The starting design, an 85-residue minibinder, lay with its first two helices against a largely helical surface of an ArsR/SmtB family transcription factor from Spirosoma sp. KNUC1025.

Target sequence: MTDLTIDRVAEVLEAMAHPMRVRILATLAGKHHMTLGTLEQQLEISFPVLSSHLAQLKDQNILTSEYQGNEVCYSLADASLQKVASLLRAKYC

Starting binder sequence: DEDEDEDEEEEERLEILFEIIFNFAEAIGDPFIAARIFAVLYKRLFGSDSESSEARLFNSEFRAFARRFFGDDEVEEYFDEFLFQ

Predicted starting complex, target first:
């Protein structure tokens, strides 16, 4: 179990505090993973903007990505982030 | 040429941030941790600026949050301790 500091928690919450990032995280809540194409279909967001948000969330270790065949899949990085994402989904969906 | 769209987006981000912090505090069950998160985020977002309209809005929302969890009598003590000390 990694130690969580108040500074790290604040950093993660700040990174999540954007309307599109909330929608991304809420969409991923309760799912094993989603492809980039499926995320684009479910969100009202252009591919370059979606990719930029996903890259920033990866840089903060909030998301991970993995290839399955020729497709890139995204998932929440750990169980604590799944809990946060589920709260966002319940509030905003 | 309207400033309303930019102000509306900034307020929406702040509202989302407060909601996330509130839900996180409920999950942990410790509102003092949430207050410390507010203070850290204030410094990250505004630095030393406490007089801009965005900083004043943040402080107003933080005071509203603190009143819900700590009561009116302790709000100013925690506000000063976490934001300005």
């Amino acid at each position: 179990m990694t130690d969580l500091t108040i500074d790290r928690v604040a950093e993660v919450l700040e990174a999540m505090a954007h309307p599109m990032r909330v929608r991304i995280l809420a969409t991923l809540a309760g799912k094993h993973h989603m492809t980039l194409g499926t995320l684009e279909q479910q969100l009202e967001i252009s591919f370059p903007v979606l990719s930029s948000h996903l890259a920033q969330l990866k840089d903060q270790n909030i998301l991970t990505s993995e290839y399955q065949g020729n497709e890139v899949c995204y998932s929440l990085a750990d169980a604590s982030l799944q809990k946060v994402a589920s709260l966002l989904r319940a509030k905003y969906c | 040429d309207e400033d309303e769209d930019e102000d509306e987006e900034e307020e929406e981000r702040l509202e989302i941030l407060f909601e996330i912090i509130f839900n996180f505090a409920e999950a942990i069950g410790d509102p003092f941790i949430a207050a410390r998160i507010f203070a850290v985020l204030y410094k990250r977002l505004f630095g030393s600026d406490s007089e801009s309209s965005e900083a004043r809005l943040f402080n107003s929302e933080f005071r509203a949050f603190a009143r819900r969890f700590f009561g009116d009598d302790e709000v100013e003590e925690y506000f000063d301790e976490f934001l300005f000390q």

Binder helix 1 covered a hydrophobic patch including the target's Leu13, Met16, Ala17 and Leu88, while helix 2 ran along target Ile6, Ala10 and Glu14. All structures and mutational effects were inferred from computed predictions of the interface, not measured. Each variant was made from the current lead, the best binder design so far.

The first mutation, p.Arg44Met, replaced a helix 2 arginine that formed a salt bridge with target Glu14. Our model suggested that it hindered recognition of the target. No reliable pose emerged, perhaps because methionine kept much of the reach but none of the charge.

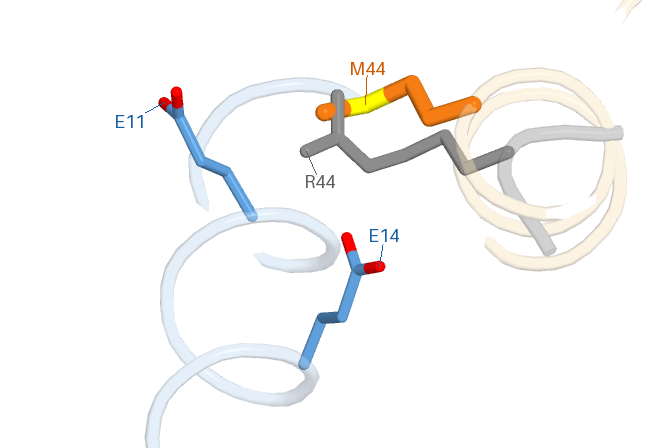
The p.Arg44Met variant laid onto the earlier pose, with the old side chain gray, the new one orange, and target Glu11 and Glu14 blue. Dashes in these pictures mark polar contacts in a single prediction; a bond that most other predictions lack is treated as absent in the text.

Next, p.Leu17Tyr and p.Leu45Asp changed one leucine resting on target Leu13 and Ala17 and another grazing target Glu14. Against the current lead, this variant ranked lower for predicted binding. Its placement was uncertain; tyrosine may have crowded the patch, or aspartate repelled Glu14.

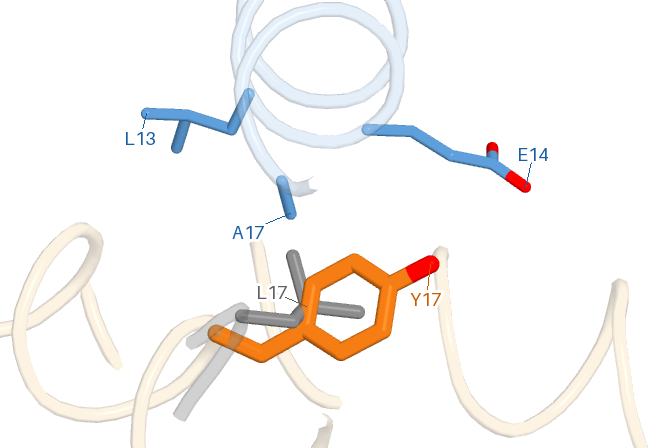
Binder p.Leu17Tyr beside target Leu13, Glu14 and Ala17.

In helix 1, p.Phe24Pro removed a ring that lay against target Val9. Checked in silico, it looked like a downgrade. The complex could not be modelled confidently, and proline, lacking a backbone amide hydrogen, probably disturbed the helix.

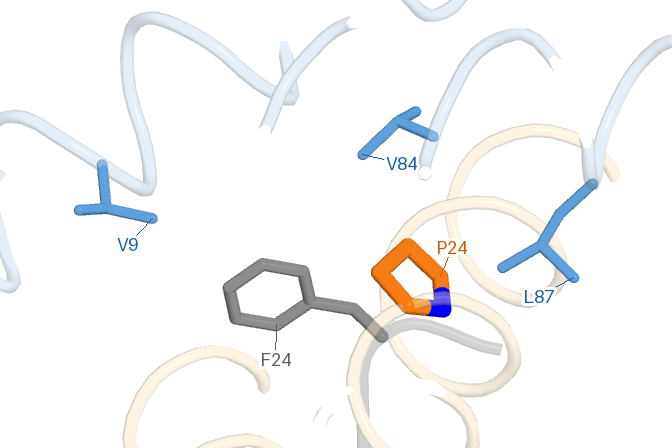
Binder p.Phe24Pro with target Val9, Val84 and Leu87.

The pair p.Leu17Arg and p.Val40Phe altered the leucine on target Leu13 and Ala17 and the valine on target Ile6 and Ala10. Modelling suggested poorer recognition. No convincing arrangement appeared, which could reflect a buried charge at position 17, excess bulk at 40, or both.

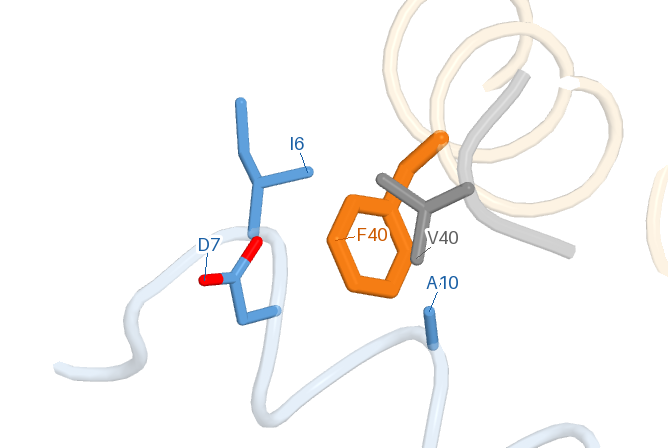
Binder p.Val40Phe near target Ile6, Asp7 and Ala10.

With p.Arg44His, the partner of target Glu14 changed again. The variant fell below the current lead for predicted binding. Its pose was unresolved; histidine, shorter and mostly neutral, was presumably a poor substitute beside acidic residues.

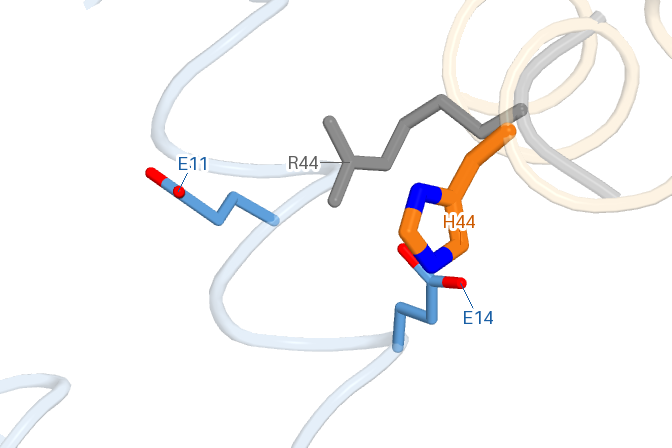
The p.Arg44His variant overlaid on the earlier pose, with target Glu11 and Glu14.

Then p.Arg13Thr and p.Leu41Trp replaced an arginine hydrogen-bonded to the backbone of target Ala17 and a leucine seated on target Ala10. Computationally, this looked like a step backward. There were no trustworthy contacts to inspect, though tryptophan may have been too large where the helices approached closely.

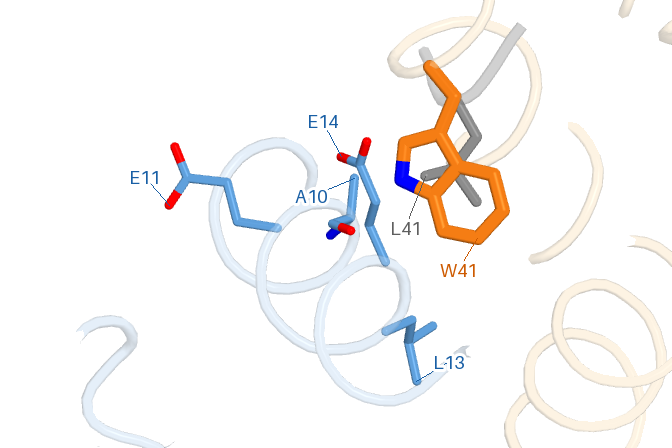
Binder p.Leu41Trp with target Ala10, Glu11, Leu13 and Glu14.

Together, p.Glu19Asn and p.Arg44Trp changed the residues salt-bridged to target Lys91 and Glu14, respectively. Our model indicated that they impaired recognition. The binder found no definite position, plausibly because both complementary charges were gone, though their effects could not be separated.

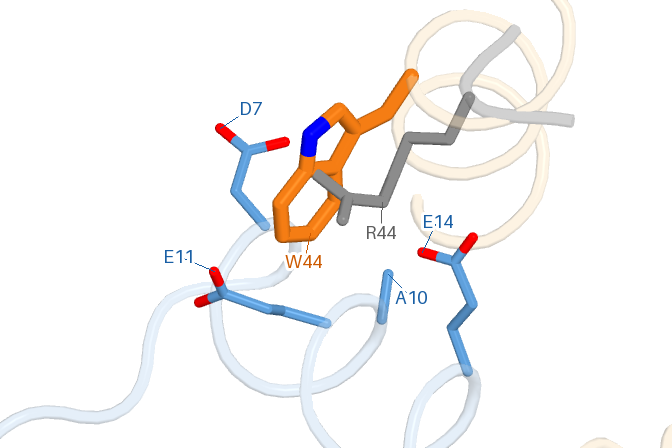
The variant bearing p.Arg44Trp superposed on the earlier pose, with target Asp7, Ala10, Glu11 and Glu14.

In helix 2, p.Arg36Ala and p.Ile37Leu changed an arginine leaning on target Ile6 and an isoleucine nestled among target Ile6, Val9 and Ala10. Predicted binding ranked below the current lead's. The pose was doubtful; alanine may have left Ile6 uncovered, or leucine's different branching may have fitted badly.

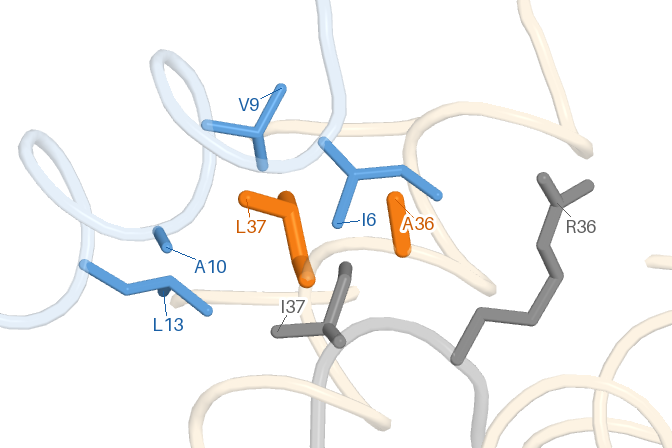
Binder p.Arg36Ala and p.Ile37Leu against target Ile6, Val9, Ala10 and Leu13.

The mutations p.Ile16Asp and p.Val40Asn replaced an isoleucine touching target Ala17, Pro19 and Val22 and the valine over target Ile6 and Ala10. In silico, the result looked like a weaker binder. It could not be placed reliably, probably because burying polar groups against nonpolar side chains costs hydration without supplying hydrogen bonds.

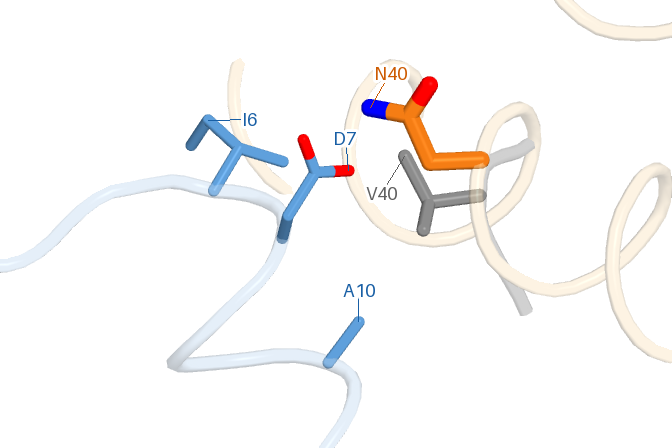
The variant bearing p.Val40Asn laid onto the earlier pose, with target Ile6, Asp7 and Ala10.

Another variant combined p.Glu12Asp, shortening a glutamate against target Pro19, with p.Ile37Pro, at the contact with target Ile6, Val9 and Ala10. The model suggested that recognition suffered. No dependable complex formed in the prediction; proline within helix 2 was the likelier cause, but was not tested alone.

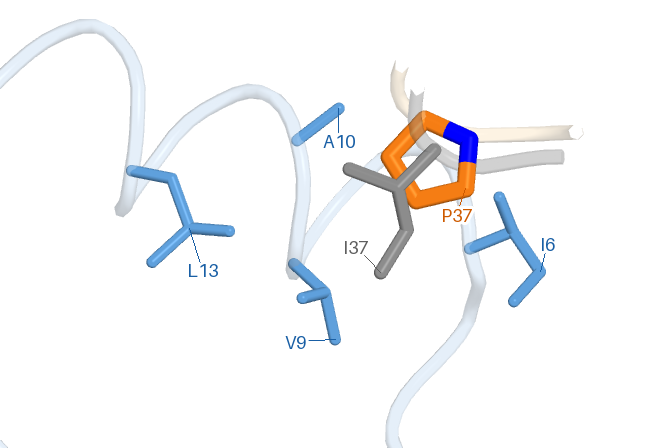
The variant bearing p.Ile37Pro overlaid on the earlier pose, with target Ile6, Val9, Ala10 and Leu13.

On its own, p.Arg13Phe replaced the hydrogen-bond donor to the backbone of target Ala17. It ranked lower for predicted binding, leaving the starting design as the current lead. Its geometry was uncertain. Like threonine earlier, phenylalanine removed a long, positive side chain, which may have mattered in so acidic a binder.

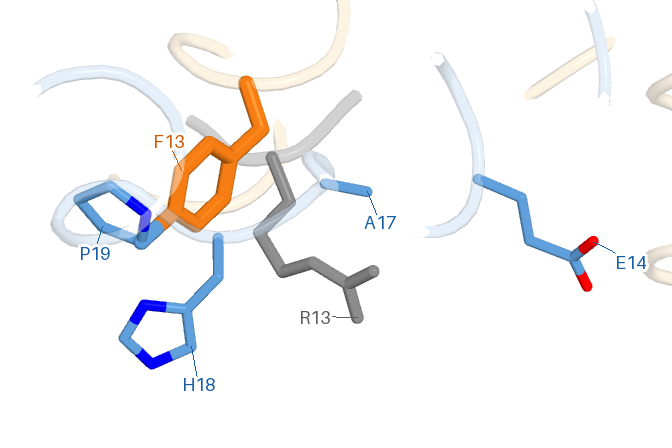
Binder p.Arg13Phe near target Glu14, Ala17, His18 and Pro19.

The pair p.Asn23Phe and p.Ile37Val changed an asparagine lying on target Leu87 and the isoleucine among target Ile6, Val9 and Ala10. Checked in silico, it looked like a large upgrade, and it became the current lead. Phe23 spread across target Leu87, Leu88 and Lys91, while Val37 kept target Val9 and Ala10. Binder Phe24 gained target Leu13, and binder Ala27 reached target Lys83. Meanwhile, binder Ile16 left target Val22 and binder Arg13 lost its hydrogen bond, so that bond was evidently dispensable here. The ring probably suited the leucine-rich surface better than an amide, and the smaller, still beta-branched valine may have let the helices settle, but neither mutation could be credited alone.

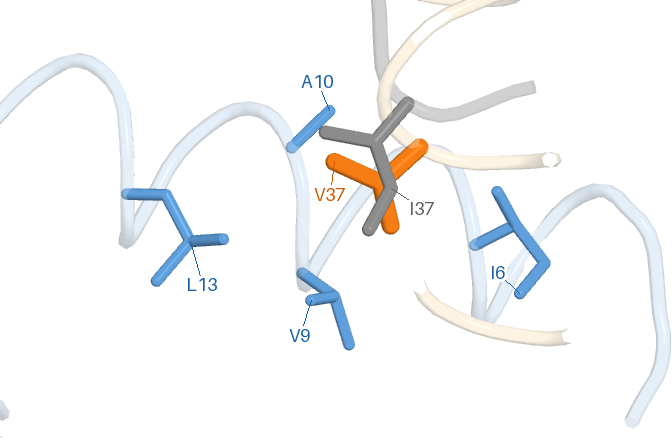
Binder p.Ile37Val against target Ile6, Val9, Ala10 and Leu13.

On this background, p.Arg44Asn replaced an arginine that now only brushed target Asp7, Ala10, Glu11 and Glu14. Our model suggested that it greatly hindered recognition. Asn44 merely grazed Glu14. Although binder Glu19 gained a hydrogen bond to target Tyr92, binder Ile16 and Ile20 lost target Ala17, and binder Phe23 lost target Leu88. Every replacement at position 44 was consistent with a need for a long, positive side chain near this acidic patch, even without a fixed salt bridge.

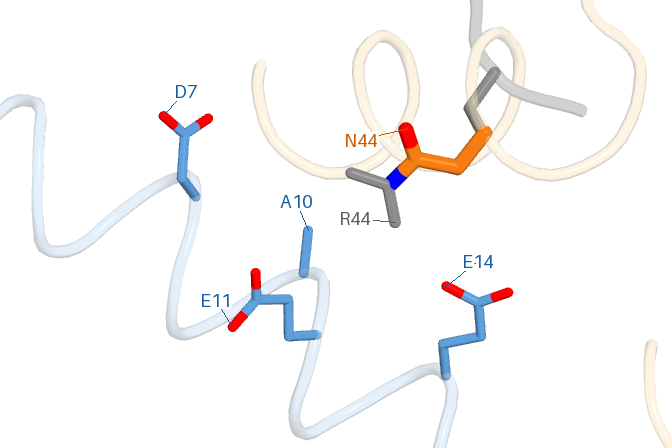
Binder p.Arg44Asn facing target Asp7, Ala10, Glu11 and Glu14.

In helix 3, p.Asn59Gln lengthened a residue with no persistent target contact. Benchmarked against the current lead, it ranked higher for predicted binding and was carried forward. Gln59 made no lasting contact either, so the interface did not explain the gain.

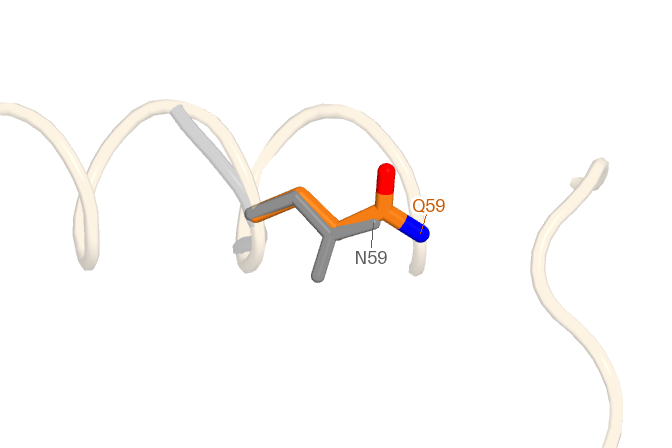
Binder p.Asn59Gln, with no target residue near enough to draw.

Next, p.Phe24Tyr added a hydroxyl to the ring on target Val9 and Leu13. Computationally it looked like a wash, and Phe24 stayed. Tyr24 held those contacts and also reached target Val84, suggesting that the shared aromatic ring did most of the work.

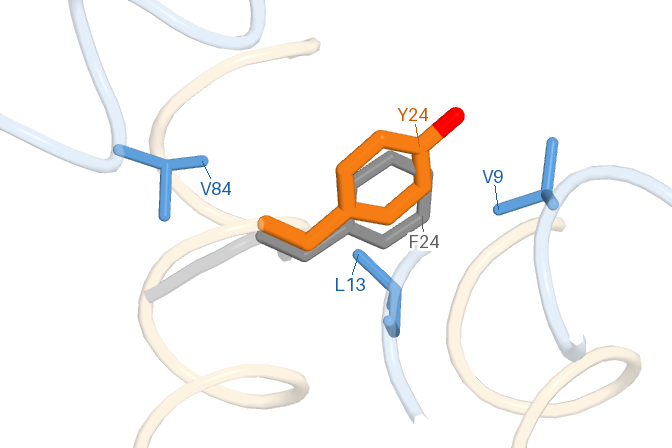
Binder p.Phe24Tyr with target Val9, Leu13 and Val84.

Then p.Ala27Val and p.Leu45Gln changed an alanine against target Lys83 and the leucine skimming target Glu14. The model suggested enhanced recognition, and both mutations joined the current lead. Val27 met target Ser80, Lys83 and Val84, whereas Gln45 had no consistent partner. Binder Ile20 picked up target Leu88, and binder Val40 lost a contact with target Asp7. Valine may have filled spare room, and glutamine may have suited an exposed position; their contributions were not isolated.

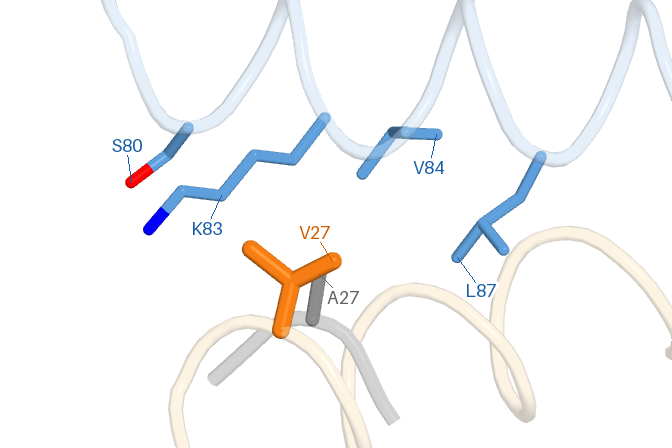
Binder p.Ala27Val beside target Ser80, Lys83, Val84 and Leu87.

The pair p.Glu19Thr and p.Val40Ala shortened the glutamate salt-bridged to target Lys91 and the valine on target Ile6 and Ala10. Predicted binding ranked about level with the current lead's, and neither was kept. Thr19 still touched Lys91 without the salt bridge, Ala40 only skimmed the target, and binder Arg44 switched its salt bridge from target Asp7 to Glu14. Apparently the lost interactions were modest, or the rearrangement compensated.

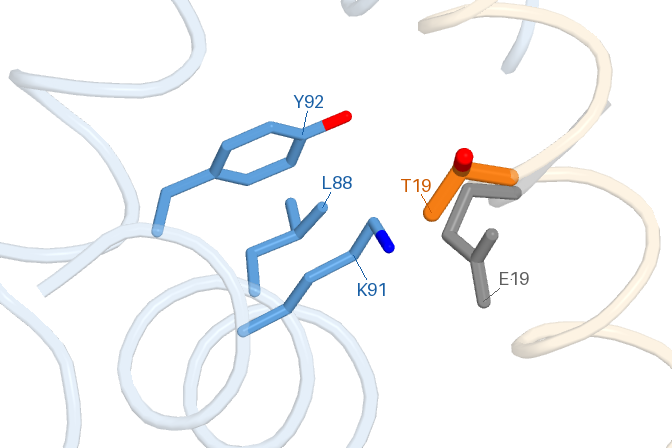
Binder p.Glu19Thr near target Leu88, Lys91 and Tyr92.

The best design overall carried p.Asn23Phe, p.Ala27Val, p.Ile37Val, p.Leu45Gln and p.Asn59Gln. It ranked far above the start for predicted binding, with a confidently modelled interface.

Final binder sequence: DEDEDEDEEEEERLEILFEIIFFFAEVIGDPFIAARVFAVLYKRQFGSDSESSEARLFQSEFRAFARRFFGDDEVEEYFDEFLFQ

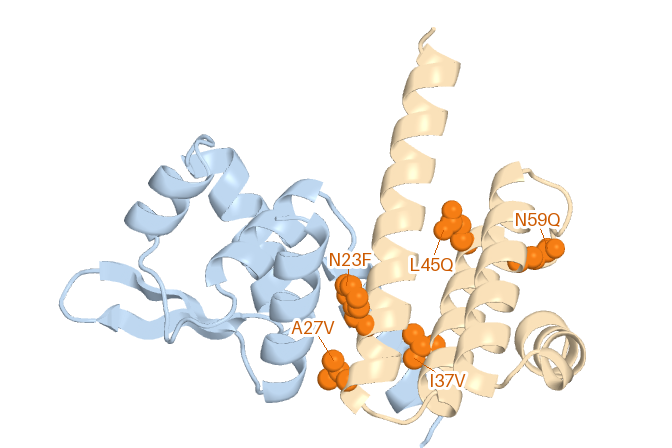
The final complex, with the target pale blue, the binder pale orange, and side chains differing from the start as orange spheres.

For this target, the predictions favored a continuous hydrophobic face on binder helix 1: aliphatic residues at 16, 17 and 20 around target Leu13 and Ala17, and an aromatic ring at 24. Phe23 and Val27, each introduced with another mutation, extended that face along the target helix from Ser80 to Lys91. On helix 2, they favored modest nonpolar side chains at 37, 40 and 41 over target Ile6, Val9 and Ala10, flanked by arginines. In the final model, binder Arg36 paired with target Asp3, and binder Arg44, the best-supported requirement, with target Asp7 and Glu11. The salt bridge from binder position 19 seemed more negotiable. The predictions disfavored replacing Arg44, replacing Arg13 in the starting design, and putting proline in the interface helices. On the weaker evidence of paired mutations, they also disfavored charge at 16 or 17 and bulky rings at 40 or 41.